Q: How does this starting design, an 88-residue minibinder, sit on its target, a retrotransposon gag domain-containing protein?

Target: MPTFSGKEDEDVNDWIRQFEVAFTVSGRPEENIRQNKANIAITCLRKITLQWYNEEKEKVTANLVNWCDHNDNRNLKSKLINRFTREDVKRRKMIELTRIKQEINKSVKEYTRRFRLILRIATRGQALHEMYQVNYFIQGLELMLEYQVRRSSSTNLNDAVNIARREEEAKGKLLIKTIGLNIGQVG

Starting binder: DKEDQERLNRELNQLKKEVDKFEEKVEKIAKNPKLIKKYKELLKKAKPVLKDYAEVFKIYVPDYGERAEKLLKKLDEIDKDEALSEGN

Modelled complex:
Amino acid sequence: MPTFSGKEDEDVNDWIRQFEVAFTVSGRPEENIRQNKANIAITCLRKITLQWYNEEKEKVTANLVNWCDHNDNRNLKSKLINRFTREDVKRRKMIELTRIKQEINKSVKEYTRRFRLILRIATRGQALHEMYQVNYFIQGLELMLEYQVRRSSSTNLNDAVNIARREEEAKGKLLIKTIGLNIGQVG
Amino acid sequence: DKEDQERLNRELNQLKKEVDKFEEKVEKIAKNPKLIKKYKELLKKAKPVLKDYAEVFKIYVPDYGERAEKLLKKLDEIDKDEALSEGN
Repeated sequence: MPTFSGKEDEDVNDWIRQFEVAFTVSGRPEENIRQNKANIAITCLRKITLQWYNEEKEKVTANLVNWCDHNDNRNLKSKLINRFTREDVKRRKMIELTRIKQEINKSVKEYTRRFRLILRIATRGQALHEMYQVNYFIQGLELMLEYQVRRSSSTNLNDAVNIARREEEAKGKLLIKTIGLNIGQVG
Repeated sequence: DKEDQERLNRELNQLKKEVDKFEEKVEKIAKNPKLIKKYKELLKKAKPVLKDYAEVFKIYVPDYGERAEKLLKKLDEIDKDEALSEGN
């Protein structure tokens, strides 16, 4: 099993990839596999990563029993990624955040998912003021949505997202219905 | 910057296509009183959306802004004509 010491030349995502492959090849039983994977991962932690684990498990809100679960970020894997993502990765993601754009013909839902993923990586270890989040989100929307959402003067990201989704839905119901009408026959 | 300009042009071209298609449908509807009655609610709800298009076009493509404004006037005429006949 590969070890992880949290050194600057170690990428937590590279170690996780190697660990997960090694775990799968080891042929461990399926019973309690998430807990067993977490327990084995803990034995691979060294130096500052082991120290971090010992401190983190003492917190009331800690949930480090399972290695991972789909769509659940209260697990050992997610906590390790959040704590040990390198500074150059965070800086690159912050630049991406300032430049992210809604793709042509892609939904607000798809854009929001990408935006929030990049935001999560960029803000690991240091929060970004809500108004910057809102501004970056709005400026990346397609042209009509950007205009419509900006005039709402949202002060938090969730409100901006909700308004963008409502405006997209209203446009889809009205213009698509009208554009798609088959009005070839009078009578 | 160059990529940003190309993206903007693609988005504007998409909006132009939507206005062209919408205008085509409105012209067909306006020629037939039965279609006016059938689609009046849809056209009434489309007016604020078309108004937003006109505002965006005024910034970037003034001739489409003028086209959108003319189309808004046509929607107003359809609304007025329906109100004068009955059913509102």

A: The structures and binding outcomes here are computational estimates, and none has been measured. Two binder helices lie across a largely hydrophobic surface. Binder Leu8, Leu12, Leu15, Tyr53, Val56 and Tyr60 gather around target Leu143 and Met144, while binder Phe22, Leu35, Tyr39, Leu42 and Val49 cover the target stretch from Leu174 to Ile183. Binder Arg7, Glu11, Glu18, Lys25 and Asp52 add polar links. Throughout, residues numbered above 100 are the target's, and the parent is the best design so far.

Q: Binder Arg7 lies against target Lys101 and hydrogen-bonds to the Gln102 backbone. Asp52 touches target Tyr147, hydrogen-bonds to Gln148 and forms a salt bridge with Arg151. Does Arg7Gln/Asp52Pro give the target a stronger partner?

A: No, a far weaker one is predicted. Gln7 only grazes its neighbours, and Pro52 rests on target Met144, Tyr147 and Gln148 without either polar link. Proline probably also strains the second helix, though the two changes' effects cannot be separated.

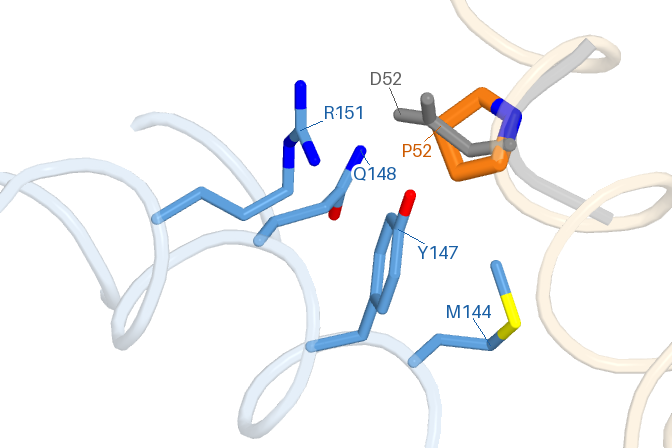
Asp52Pro beside target Met144, Tyr147, Gln148 and Arg151, with the old side chain gray, the new one orange and target residues blue. Dashes in these pictures mark polar contacts in a single prediction; the discussion ignores those that don't recur across predictions.

Q: Binder Glu11 hydrogen-bonds to the backbone of target Leu143, Leu15 touches Met144, and Lys28 touches Ile183. How does Glu11Pro/Leu15Asn/Lys28Thr change affinity?

A: It is predicted to lower it sharply, and no reliable bound arrangement emerges. Proline may disrupt the first helix, and polar asparagine is a poor match for methionine.

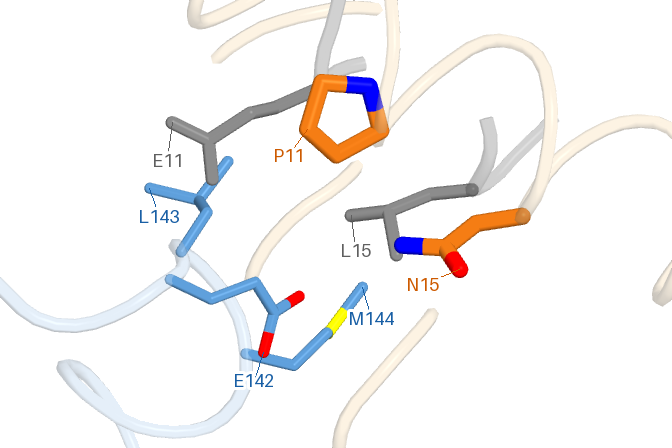
Leu15Asn and Glu11Pro near target Glu142, Leu143 and Met144.

Q: Binder Tyr39 meets target Leu181 and Ile183, and Tyr53 meets Met144 and Leu175. Does Tyr39Phe/Tyr53Phe cost any binding?

A: Yes, predicted binding falls. Phe39 keeps only Leu181 and Phe53 only Met144, while the first helix loses contacts with target Ile179. Only the hydroxyls are removed, so at least one may help seat the binder.

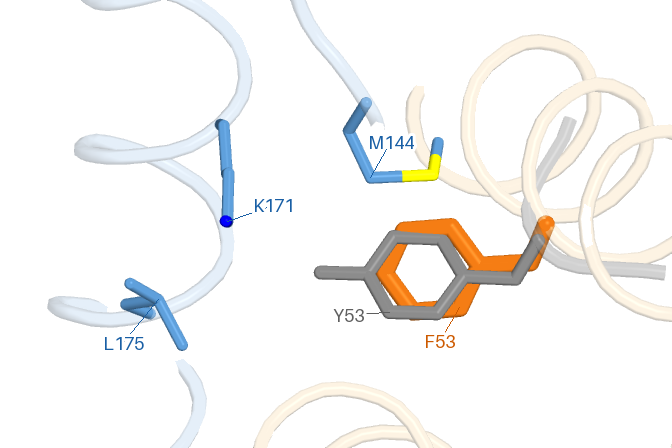
Tyr53Phe near target Met144, Lys171 and Leu175.

Q: Binder Leu42 sits among target Leu174, Lys177 and Thr178, and Asp52 pairs with Arg151. If the parent acquires Leu42Gln/Asp52Glu, which way does binding move?

A: Downward, by the predictions. Gln42 touches target Ile179 instead, and Glu52 keeps Tyr147 and Gln148 but moves its salt bridge to Lys173. Other contacts shift too, suggesting that the lost leucine or the longer acid reseats the binder.

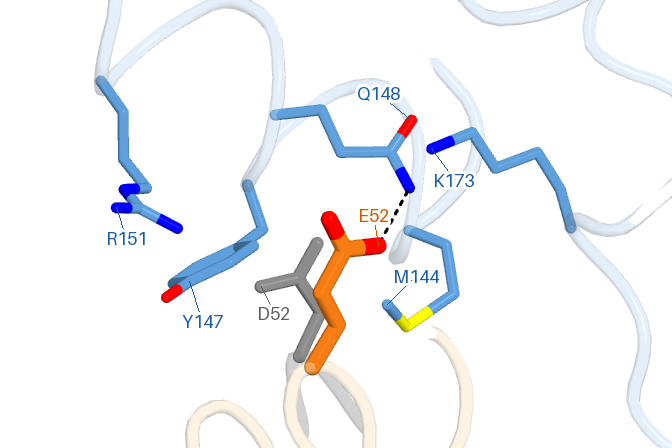
Asp52Glu with target Tyr147, Gln148, Arg151 and Lys173.

Q: Binder Leu12 and Val56 both touch target Leu143, and Val56 also reaches Met144 and Tyr147. Would Leu12Tyr/Val56Gly outcompete the parent?

A: No, it is expected to lose badly, with no dependable placement on the target. Tyrosine may crowd Leu143, while glycine removes a packing side chain and tends to loosen helices.

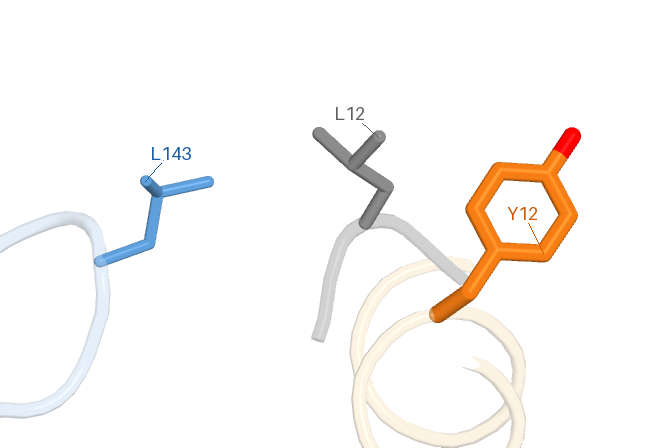
Leu12Tyr laid onto the parent's pose beside target Leu143.

Q: Binder Arg7 lies along target Lys101, and Phe22 covers Leu175 and Thr178. Does Arg7Glu/Phe22Leu make a weaker binder?

A: Yes, much weaker in the prediction. The complex is too uncertain for contacts to explain why, but losing arginine's reach or the ring's broad surface could matter.

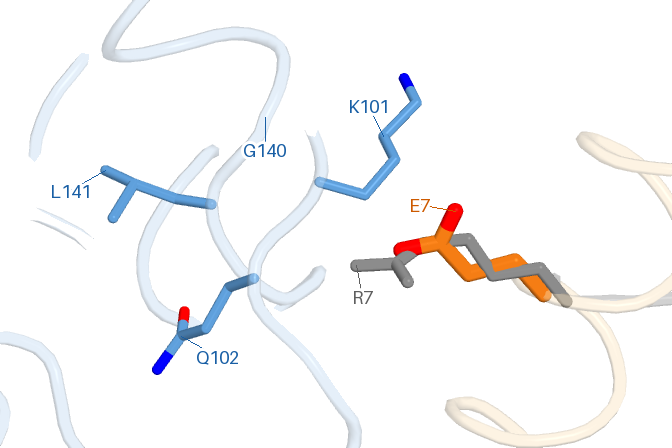
Arg7Glu laid onto the parent's pose near target Lys101, Gln102, Gly140 and Leu141.

Q: Binder Arg7 bonds to the target's Gln102 backbone, while Ile36 has no consistent target contact. Does Arg7Lys/Ile36Arg give a stronger partner?

A: No, the predictions make it about equivalent, so the parent stays. Lys7 keeps the Lys101 contact and the backbone bond, and Arg36 stays off the target. Another long hydrogen-bond donor apparently serves at position 7.

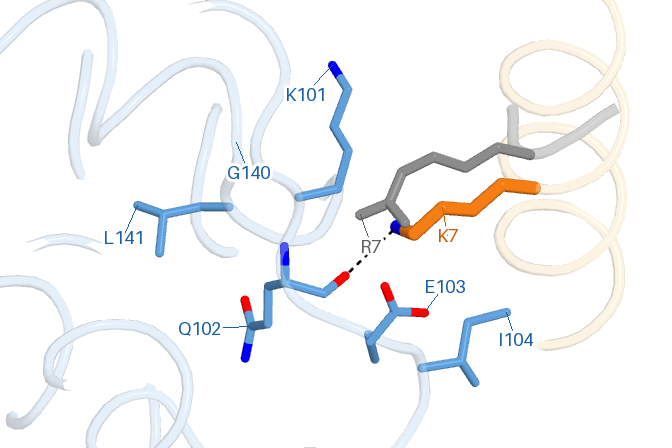
Arg7Lys near target Lys101, Gln102 and Ile104.

Q: Binder Glu18 pairs with target Lys171 and touches Ile179, while Arg7 bonds to Gln102 and Asp52 to Gln148 and Arg151. What does Arg7Glu/Glu18Trp/Asp52Leu do to affinity?

A: Computed affinity drops steeply, with no trustworthy complex. The likely burden is losing several polar links together, since neither tryptophan nor leucine can form a salt bridge.

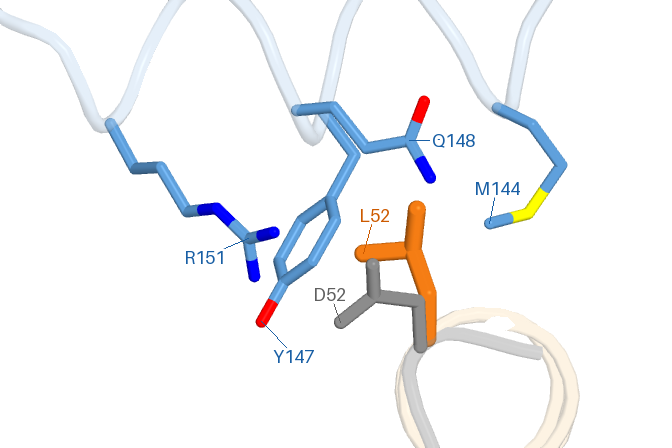
Asp52Leu laid onto the parent's pose beside target Met144, Tyr147, Gln148 and Arg151.

Q: Arg7Ala/Leu15Gln/Asp52Gln alters the binder's partners for target Gln102, Met144 and Arg151, respectively. Does it cost anything in binding?

A: Yes, a large loss is predicted, and the binder finds no settled position. Alanine has no side-chain donor, and the glutamines put a polar group beside Met144 and remove the charge facing Arg151. Any of these could contribute.

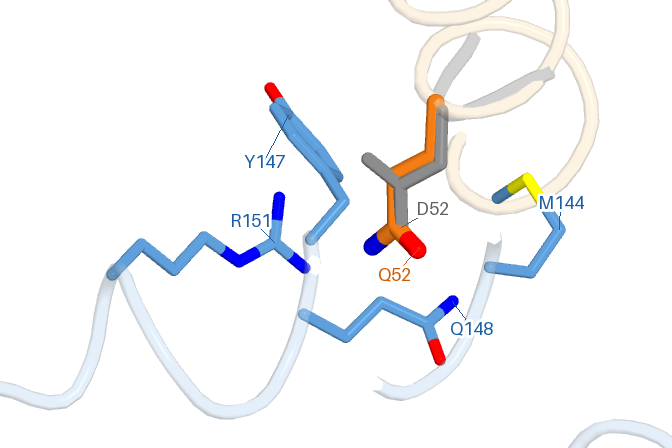
Asp52Gln laid onto the parent's pose near target Met144, Tyr147, Gln148 and Arg151.

Q: Binder Glu11 touches target Leu143 and bonds to its backbone, and Leu35 touches Ile183. Where would binding move with Glu11Gln/Leu35Phe?

A: Upward, according to the predictions, and this becomes the parent. Both new residues keep those contacts, and binder Arg7 gains a bond to the target's Gly140 backbone, though it sits near the like charge of Lys101. Neutral glutamine may be more comfortable beside target Glu142, and phenylalanine may cover Ile183 better, but this trial isolates neither.

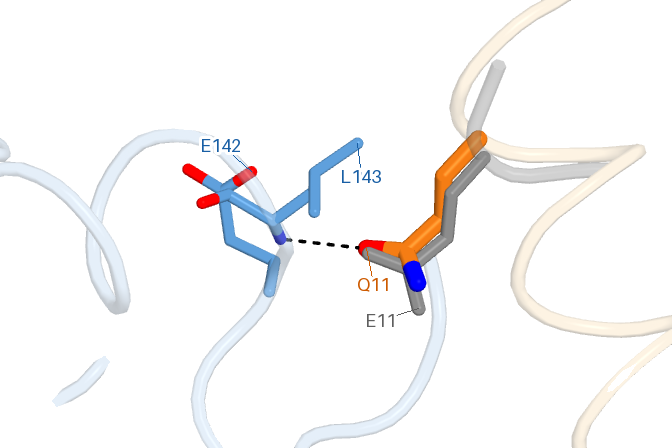
Glu11Gln beside target Glu142 and Leu143.

Q: Binder Gln11 and Leu12 now meet target Leu143, and Asp52 holds Tyr147, Gln148 and Arg151. Would Gln11Glu/Leu12Phe/Asp52Trp outcompete this parent?

A: No, it is predicted to lose by a wide margin, without a credible bound structure. Besides restoring the acid near target Glu142, it removes a salt bridge and adds bulky rings that may not fit.

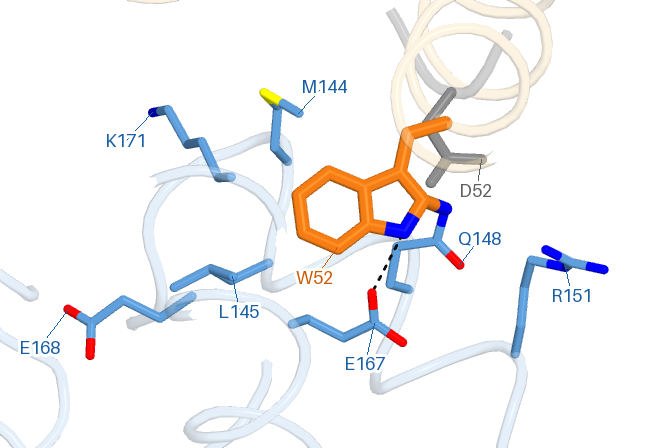
Asp52Trp with target Met144, Gln148, Arg151 and Lys171.

Q: Binder Phe22 touches target Leu175 and Thr178, and Tyr39 touches Leu181 and Ile183. Lys25 lies along Ile179 and Ile183 and bonds to the Leu181 backbone. Does Phe22Lys/Lys25Val/Tyr39Val weaken the binder?

A: Yes, greatly, as modelled, and its placement becomes uncertain. Removing both rings probably strips cover from this hydrophobic stretch, and valine's side chain cannot replace lysine's hydrogen bond.

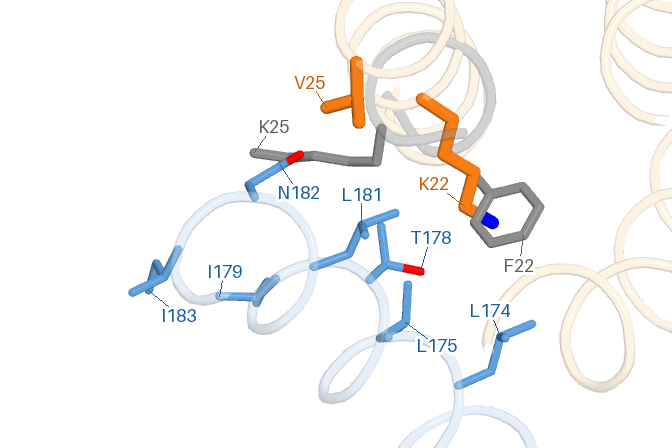
Lys25Val and Phe22Lys near target Leu175, Thr178, Ile179, Leu181 and Ile183.

Q: Binder Leu15 rests on target Leu143 and Met144, and Val49 on Leu175. How does Leu15Asp/Val49Ala affect affinity?

A: Predicted affinity falls a long way, leaving no clear binding mode. Burying aspartate against hydrophobic residues is probably costly, and alanine may leave a gap at Leu175.

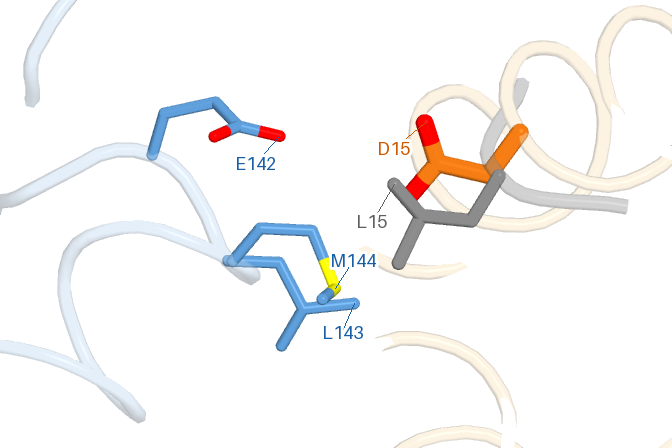
Leu15Asp beside target Glu142, Leu143 and Met144.

Q: With binder Leu15 on that same patch and Glu18 against target Ile179, is there a cost to Leu15Met/Glu18Met?

A: No, computed binding holds about level, and the parent is kept. Met15 touches both Leu143 and Met144, while Met18 meets target Leu175 and Ile176. Given the trials containing asparagine, glutamine and aspartate at 15, this suggests the position needs to be hydrophobic.

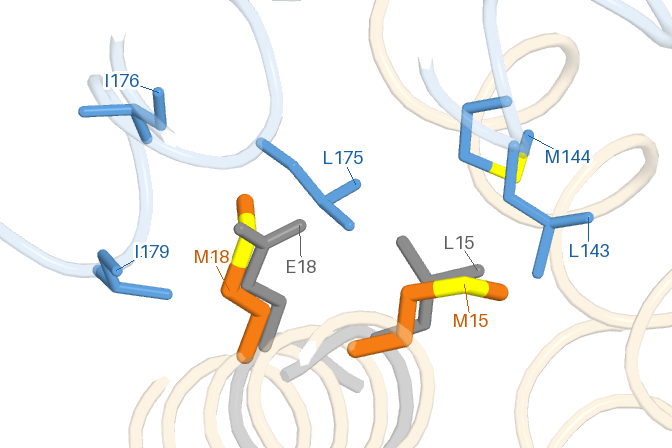
Glu18Met and Leu15Met with target Leu143, Met144, Leu175, Ile176 and Ile179.

Q: Binder Glu18 touches target Ile179, and Leu50 makes no lasting target contact. If the parent takes Glu18Arg/Leu50Phe, which way does binding go?

A: Upward in the predictions, so both changes are carried forward. Arg18 and Phe50 each reach target Leu175, which binder Phe22 and Val49 give up. Arginine's long chain and the new ring may enclose that leucine better, though either could account for the gain.

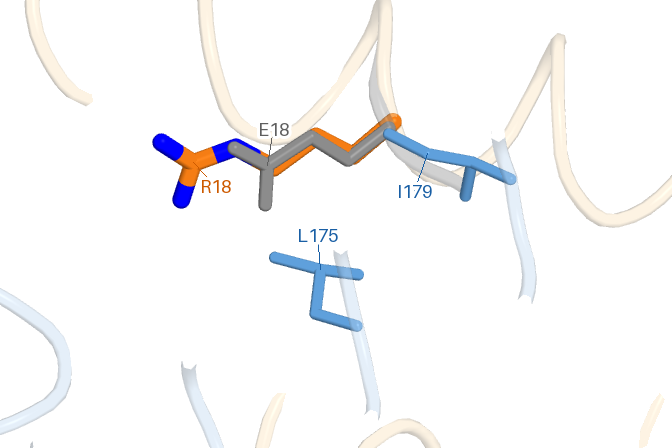
Glu18Arg near target Leu175 and Ile179.

Q: Binder Arg7 bonds to the backbones of target Gln102 and Gly140 but sits near positive Lys101. Arg10 only brushes Ile104, and Val49 touches Lys171. Would Arg7Trp/Arg10Ile/Val49Leu outcompete the parent?

A: Yes, it is predicted to, and it becomes the parent. Trp7 keeps the Gln102 bond and spreads over target Lys101, Ile104, Leu141 and Glu142. Ile10 settles on Ile104, and Leu49 reaches Lys171, Leu174 and Leu175, while binder Phe50 loses Leu175. Broader hydrophobic packing and less charge repulsion are plausible reasons.

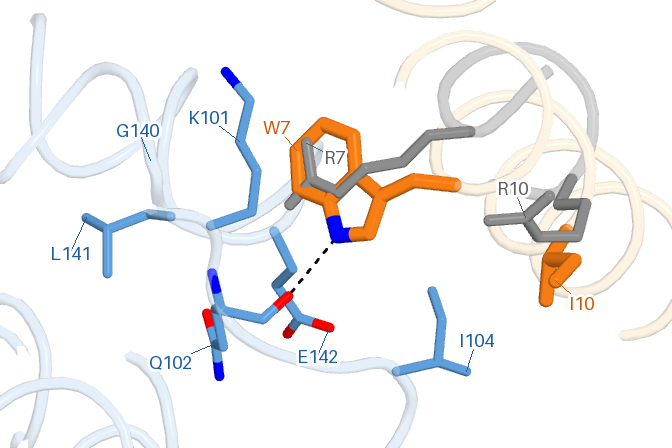
Arg7Trp and Arg10Ile with target Lys101, Gln102, Ile104, Leu141 and Glu142.

Q: Binder Trp7 and Leu49 make those contacts, and Phe35 touches target Ile183 and Val186. Does Trp7Arg/Phe35Leu/Leu49Ile give the target a stronger partner?

A: No, a roughly equivalent one is predicted, so the parent stands. Arg7 is again near Lys101 but bonds to the backbones of target Gln102, Gly140 and Leu141. Leu35 keeps only Val186, and Ile49 matches leucine's contacts. The added bonds, with a salt bridge from binder Asp52 to target Lys171, may offset the lost packing.

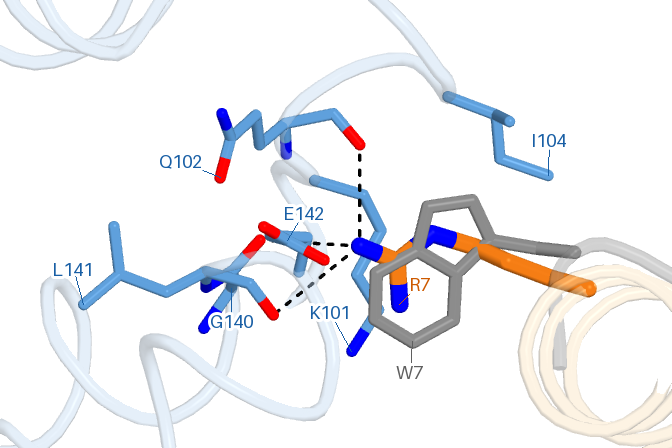
Trp7Arg near target Lys101, Gln102, Ile104, Gly140 and Leu141.

Q: Which design comes out best overall?

A: The one carrying Arg7Trp/Arg10Ile/Glu11Gln/Glu18Arg/Leu35Phe/Val49Leu/Leu50Phe. It is predicted to bind far better than the start, with a confidently modelled interface.

Final binder: DKEDQEWLNIQLNQLKKRVDKFEEKVEKIAKNPKFIKKYKELLKKAKPLFKDYAEVFKIYVPDYGERAEKLLKKLDEIDKDEALSEGN

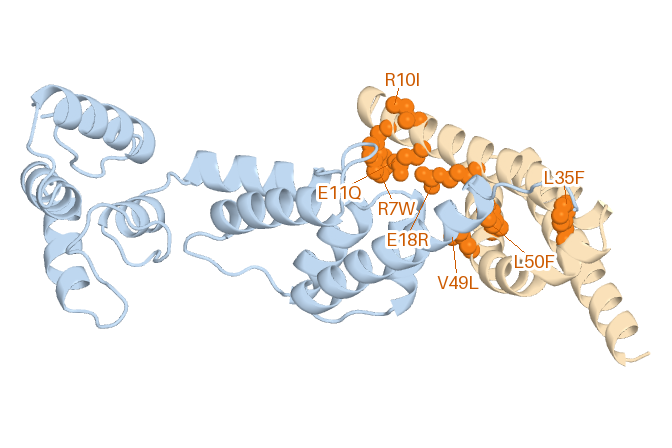
The final complex, with the target pale blue, the binder pale orange and side chains that differ from the start as orange spheres.

Q: What does this target want from a binder?

A: The predictions favor hydrophobic cover over two areas. Binder Leu8, Leu12, Leu15, Tyr53, Val56 and Tyr60 surround target Leu143 and Met144, with methionine apparently acceptable at 15. Along target Leu174 to Val186, they favor Phe22, Tyr39 and Leu42, leucine or isoleucine at 49, and phenylalanine or leucine at 35. Arg18 and Phe50 help as a pair, although Phe50 ends up without a steady target contact.

Around these areas, they favor a long or large hydrogen-bond donor at binder position 7 for the target's Gln102 backbone, Ile10 against Ile104, neutral Gln11 at the Leu143 backbone, Lys25 at the Leu181 backbone, and the short acid Asp52 facing Arg151.

They disfavor proline or glycine at these helical contacts, polar residues at 15 or 42, bulky rings at 12, loss of the ring at 22, removal of both hydroxyls at 39 and 53, and replacement of Asp52. Every trial combines changes, so each preference at a single position remains an inference.